Target, enhancer of rudimentary homolog from Lophotrochozoa: MSAMSRPANNYEMSHTILLVQPSKKPEGRTYSDYESVNECLEGTCKIFEEYLKKMNPNSPSITYDISQLFDFIDQLADLTCLVFDKASGKYVPHNKAWIKEKIYVLLRQQAGKA

Starting design, an 86-residue minibinder: DEDLEEELEEILALIESALEAMMEAWGLNFDLDDVEIDIDGDEDDDDTFVFIGRVEDEDSGDEITFRPRFRGPPGRRKRFRLRRRR

Predicted structure:
Amino acid sequence: MSAMSRPANNYEMSHTILLVQPSKKPEGRTYSDYESVNECLEGTCKIFEEYLKKMNPNSPSITYDISQLFDFIDQLADLTCLVFDKASGKYVPHNKAWIKEKIYVLLRQQAGKA
Amino acid sequence: DEDLEEELEEILALIESALEAMMEAWGLNFDLDDVEIDIDGDEDDDDTFVFIGRVEDEDSGDEITFRPRFRGPPGRRKRFRLRRRR
């Protein structure tokens, strides 16, 4: 086993769309898009972090448990992640449970180990 | 020219696939003939194309604006602007 995968060019990244519905009212629906799943997951965390900044405007920094982020996600009326699949040429939808699991993995990796 | 046409066709197919997935996810009914698509470059990032799709939900009359950003191929940093009104 000698061959290792190489960093891919832009064509191997999966364009990803995040659909957010904060409440039952459809006029509050928004979307954002990203070049990759990981960027989308970081963007999801950033949405929560901006919410925290608004709720704590006098705090110089923000810290939180992952359980607070997951509670925030659960309170949204809907959260959907559409990931482009090159094999099918279609965007594949993923729900809150999938998003939470991927965020858990991402944040665990970023926390690292001493 | 030929590379540009292929690139635009691929981008339009991506936009159509994205719109279908978004409308399905939101449970919206839409008519592709009513979709308006504009293509513009991102002023802050020459590698990114911004597309503007507008569609009206037939049941509520609400308009949804879709602005996906797609990154172009590496090494093709250029200002790409193609705008079609109506």

The site is a face of the target's β-sheet, with I17, L19, Y31, L82, F84 and Y91 supplying much of its nonpolar surface. The binder's first helix lies across it, setting L14 against target F84, A21 against L82, and M22 and W26 against L19. The binder's third strand runs beside the target's sheet, where R67 and R69 make backbone hydrogen bonds to target Y31 and D33, and R71 forms a salt bridge with target E35.

All structures and binding effects here are computed, and none of these binders has been made or assayed. Each step makes several swaps in the parent, the best binder so far, and is compared with it.

The first step, S17K/R67L, leaves predicted binding unchanged. Binder S17 hydrogen-bonds to the backbone of target G89 and touches Y91, while lysine only rests against G89. Leucine at 67 keeps the bond to target Y31, as a main-chain interaction allows. The starting design remains the parent.

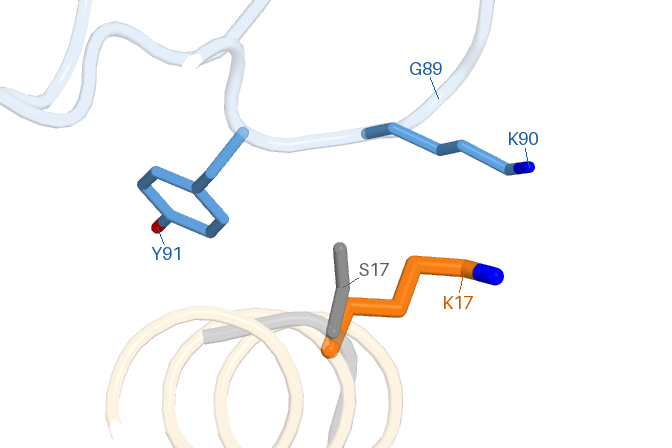
S17K beside target G89, K90 and Y91, with the old side chain gray, the new one orange and target residues blue. Only one of the repeated predictions is pictured each time, with dashes for its possible hydrogen bonds; the description keeps to bonds found in a majority of the models.

A25G/I64P/F66E is a large predicted loss, with no reliable placement of the binder. Glutamate puts a charge where binder F66 covers target I17 and Y31. Glycine can weaken the helix at 25, and proline removes a backbone NH from the strand at 64. Any of the three could be responsible.

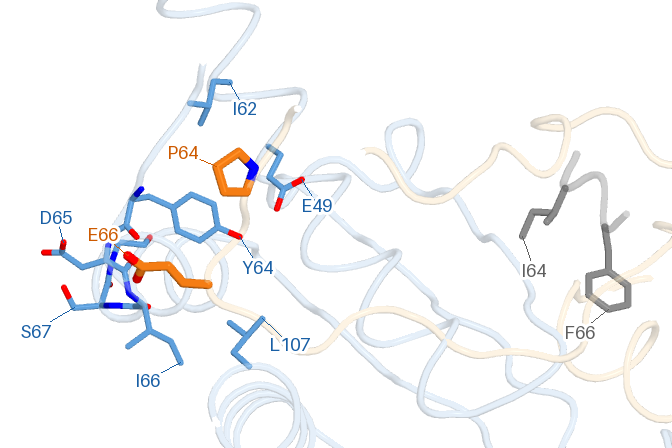
F66E and I64P, with the variant overlaid on the parent's pose and target residues including Y64, I66 and L107 drawn.

L14M/I52E is predicted to stabilize the complex and becomes the parent. Methionine meets target F84 just as leucine does, and position 52 has no lasting contact before or after. The pose shifts, perhaps helped by the more flexible methionine, but the contacts do not explain the gain.

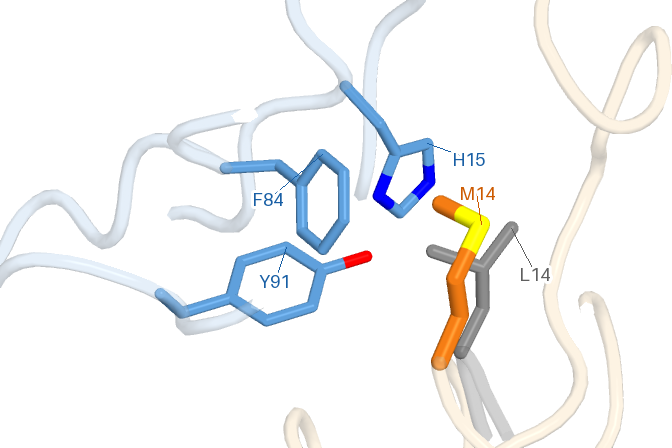
L14M near target H15, F84 and Y91.

With F66N/F70A/R71A comes a large predicted loss, and the binder finds no dependable pose. The swaps remove the ring on target I17 and Y31, the ring on target H15 and the charge that pairs with target E35. The third strand probably needs side-chain support for its backbone pairing, though the three effects cannot be separated.

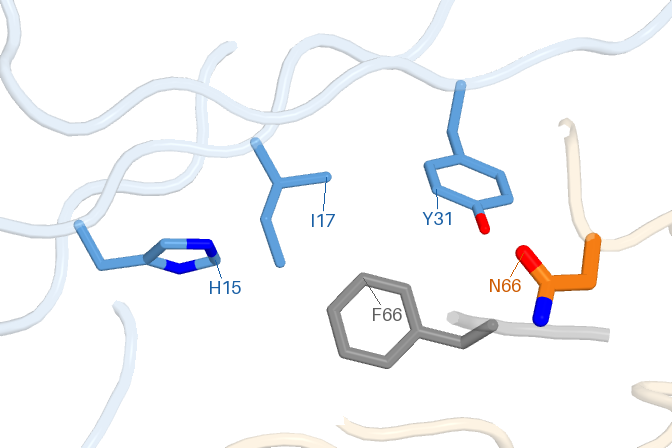
F66N, with the variant overlaid on the parent's pose, near target H15, I17 and Y31.

A25V/P68F/R76P gives a large predicted gain. Binder A25 only grazes target L19, whereas valine sits against both L19 and T80. Binder P68 hardly reaches target D33, whereas phenylalanine spreads over H15, I17, Y31 and D33. Position 76 stays clear of the target. The pose shifts, and binder F66 gives up target I17 and Y31, so F68 in effect takes over that patch. Fuller nonpolar packing at 25 and 68 is the likely cause, possibly aided by removing a proline from the strand. All three swaps carry forward.

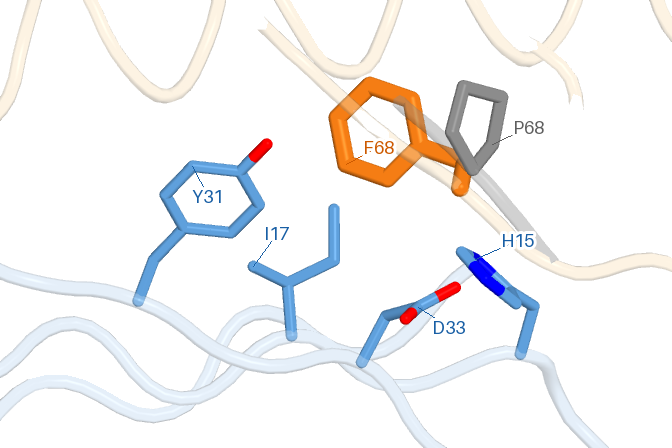
P68F among target H15, I17, Y31 and D33.

W26F/F70L is predicted to destabilize the complex severely. Binder W26 spans target L19, R29, T30 and Y31. The smaller phenylalanine keeps L19 and R29, including the backbone bond to R29, but loses the other two. Leucine at 70 still touches target H15, while binder S17 loses its hold on target G89 and Y91. Reduced aromatic coverage at either swapped position may be the cost.

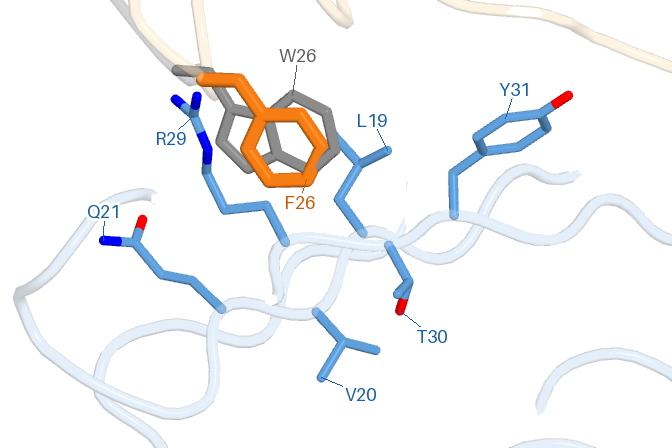
W26F beside target L19, R29, T30 and Y31.

A21F/L28N brings a large predicted loss and leaves the pose uncertain. Binder A21 lies against target L82, where a phenyl ring may be too bulky to let the helix settle. Binder L28 only brushes target R29, but a polar replacement could also disturb the binder's own packing.

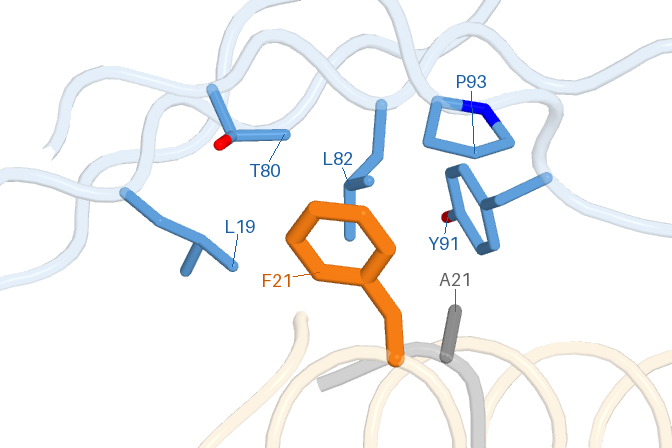
A21F near target L19, T80, L82, Y91 and P93.

D1S/T48I/P74L yields a predicted gain and is the new parent. Positions 1 and 74 make no lasting target contact, and isoleucine at 48 skims target E35 as threonine does. Isoleucine suits a β-strand and might steady the fold, but the interface offers no clear explanation.

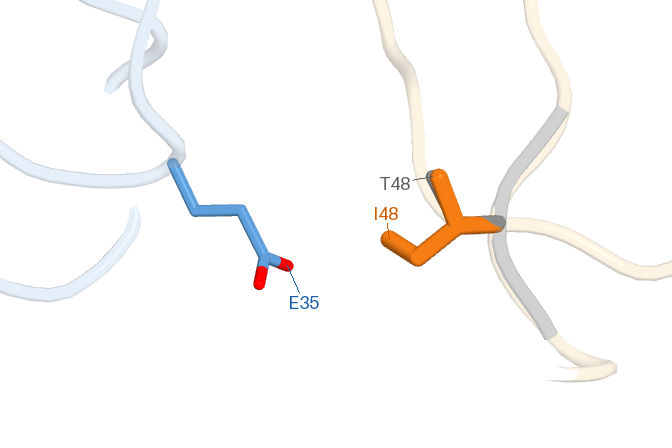
T48I near target E35.

N29D/I37V/T65A makes no appreciable difference to predicted binding, and the parent stays. Binder positions 29 and 37 are off the interface, and 65 has only a glancing contact with target Y31 as either residue.

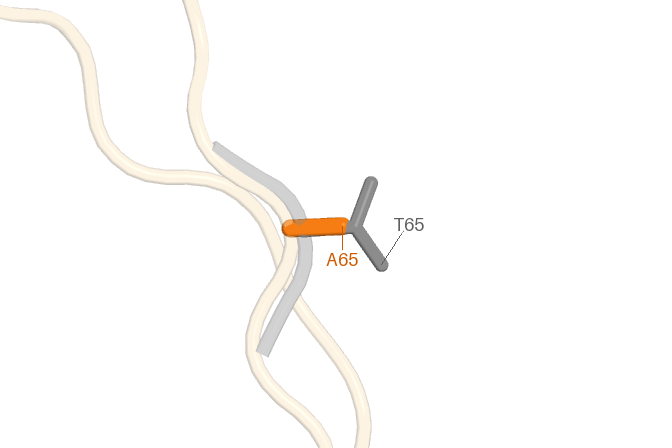
T65A, with no target residue close enough to draw.

For I15V/I37V/G41V the result is a large predicted loss, although none of these positions holds the target. Elsewhere, binder F68 picks up target H15 and R71 adds packing on target E35, while binder W26 loses target Y31. These changes do not readily explain the loss. I37V is tolerated in the preceding step, so suspicion falls on I15V or G41V, perhaps acting through the binder's fold.

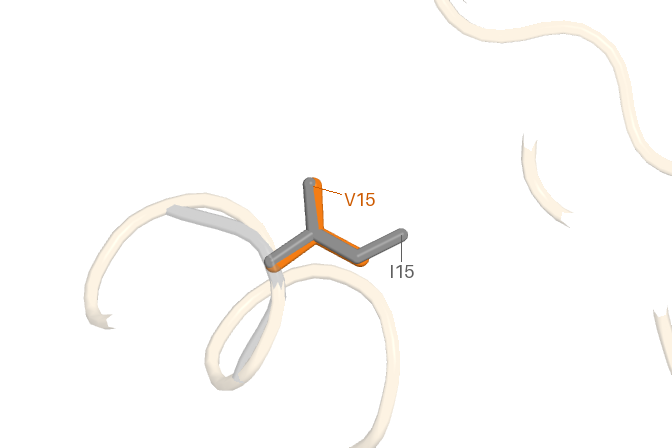
I15V, with no target residue within drawing range.

Predicted binding holds level with E2A/I64L/T65A, which is not adopted. Binder positions 2 and 64 stay out of contact, and alanine at 65 again just grazes target Y31.

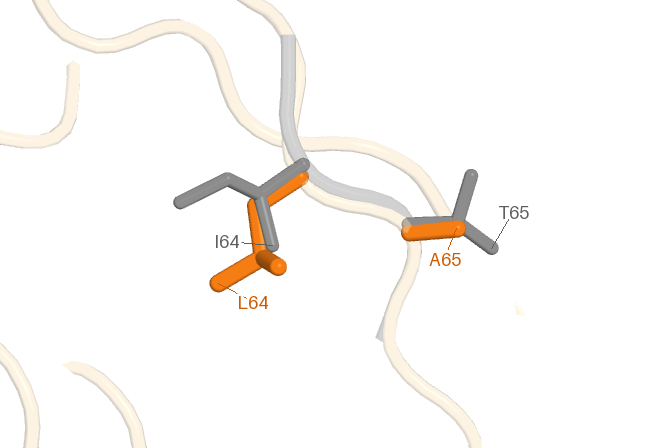
T65A and I64L, with no target residue near enough to show.

L8I/T65A is likewise neutral in the prediction. Binder position 8 exchanges one nonpolar isomer for another away from the target. Position 65 keeps its faint contact with target Y31, and its hydroxyl appears dispensable.

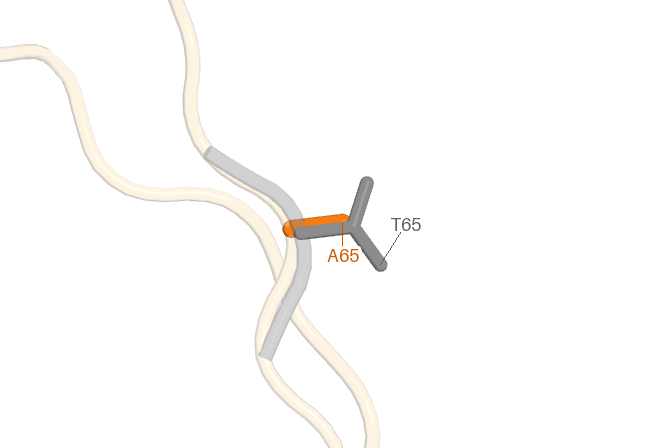
T65A, with no target residue close enough to appear.

F30L/D34G produces neither a predicted gain nor a loss. Both binder positions lie off the interface. Binder I48 moves into fuller contact with target E35, without evident benefit, and the parent stands.

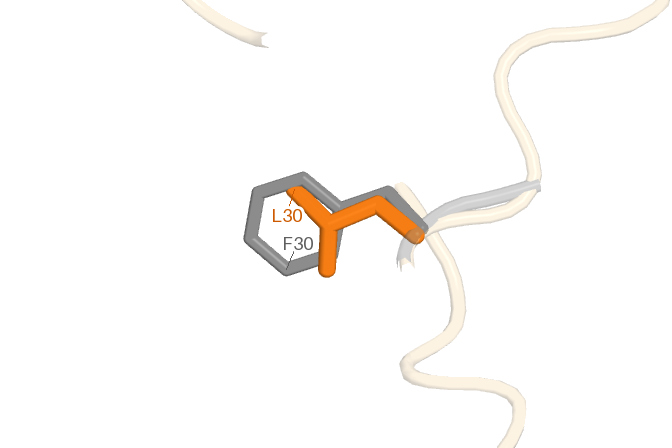
F30L, with the old binder overlaid on the new pose and no target residue near enough to draw.

A21G/R69K leaves the predicted stability of the complex about where it is. Glycine nearly gives up the contact with target L82. Lysine keeps the backbone bond to target D33 and adds one to H15. The effects may offset each other, but set beside A21F, this suggests that position 21 tolerates shrinking better than growing. Neither swap is kept.

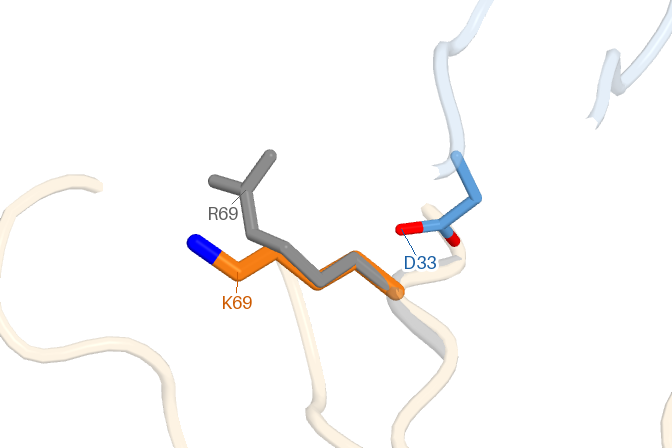
R69K beside target D33.

I15V/V25T is a predicted loss. Threonine has valine's shape and still meets target L19 and T80, but it brings a hydroxyl to a largely nonpolar contact. That may be unfavorable. However, I15V, which is off the interface, also appears in an earlier losing step and could account for the result.

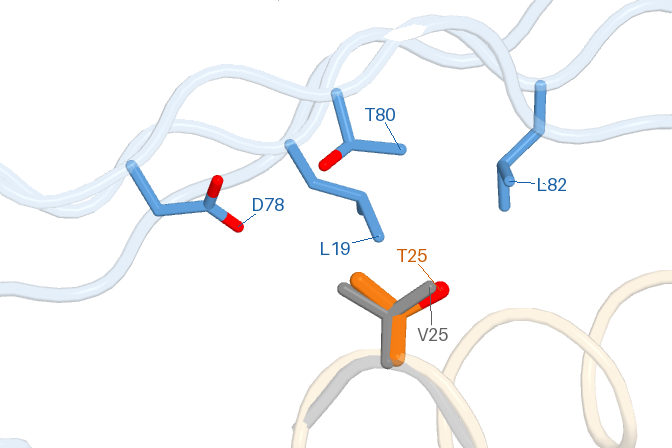
V25T near target L19, D78, T80 and L82.

D46P/F70Y has no clear predicted effect. Tyrosine keeps the ring against target H15 and adds a hydrogen bond to target Y91, while binder loop position 46 stays out of contact. Binder W26 loses target Y31 here too, so that contact alone seems not to be decisive. The parent is retained.

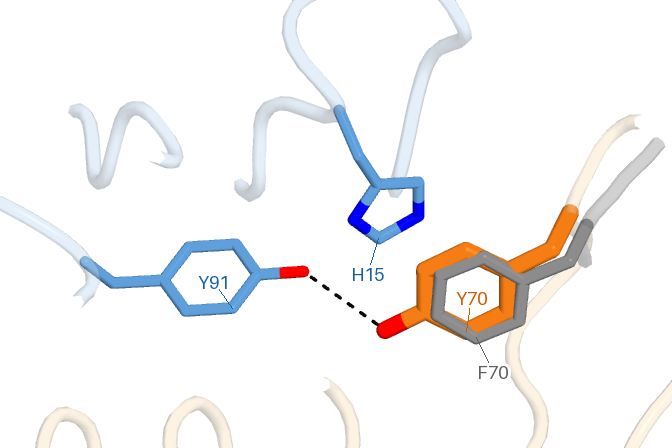
F70Y with target H15 and Y91.

F68M/R71Q is predicted to destabilize the complex sharply. Methionine keeps target I17 and D33 but loses the contact that the ring makes with target Y31. Binder W26 also leaves that tyrosine, while binder F66 returns to it. Glutamine at 71 cannot form the salt bridge and scarcely reaches target E35. The missing ring and the missing charge are both plausible causes.

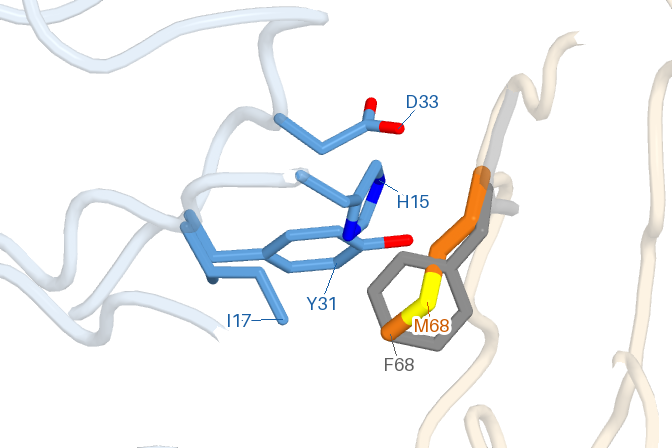
F68M near target H15, I17, Y31 and D33.

A18L/R69V/R71N results in a large predicted loss. Leucine keeps the contact of binder A18 with target Y91 and also reaches target I17. Meanwhile binder F68 loses target I17, and binder S17 loses target G89 and Y91, which suggests crowding under the helix. Along the strand, both the backbone bond from 69 to target D33 and the salt bridge from 71 to target E35 disappear, so the blame cannot be assigned to one swap.

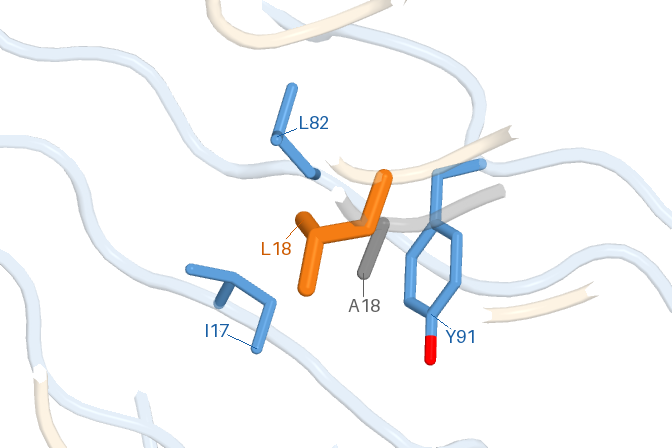
A18L near target I17, L82 and Y91.

The best design overall combines L14M/I52E, A25V/P68F/R76P and D1S/T48I/P74L. It is a large predicted gain over the start, with a confidently modelled interface.

Final design: SEDLEEELEEILAMIESALEAMMEVWGLNFDLDDVEIDIDGDEDDDDIFVFEGRVEDEDSGDEITFRFRFRGPLGPRKRFRLRRRR

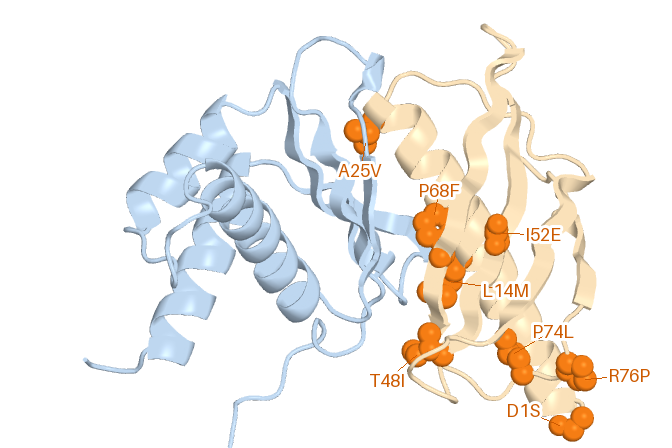
The final complex, with the target pale blue, the binder pale orange and side chains that differ from the start as orange spheres.

For this target, the predictions favor a helix fitted closely to the sheet and a strand paired along its edge, though no swap is tested alone. On the helix, they favor methionine or leucine at 14 against target F84, small residues at 18 and 21 against target Y91 and L82, and valine at 25 against target L19 and T80. Binder M22, never varied, covers target L19 and Y31, and the broad ring of binder W26 extends that coverage to target R29 and T30.

On the strand, they favor phenylalanine at 68 over target I17 and Y31, phenylalanine or tyrosine at 70 against target H15, and arginine at 71 opposite target E35. Binder positions 67 and 69 bond through the backbone to target Y31 and D33, and accept some side-chain changes provided that the pairing survives. The swaps to avoid are those that accompany predicted losses: bulk at 18 or 21, polarity at 25 or 66, smaller side chains at 26, 68 or 70, and removal of the charge at 71. Binder I15 and G41 also deserve caution, even though neither holds the target.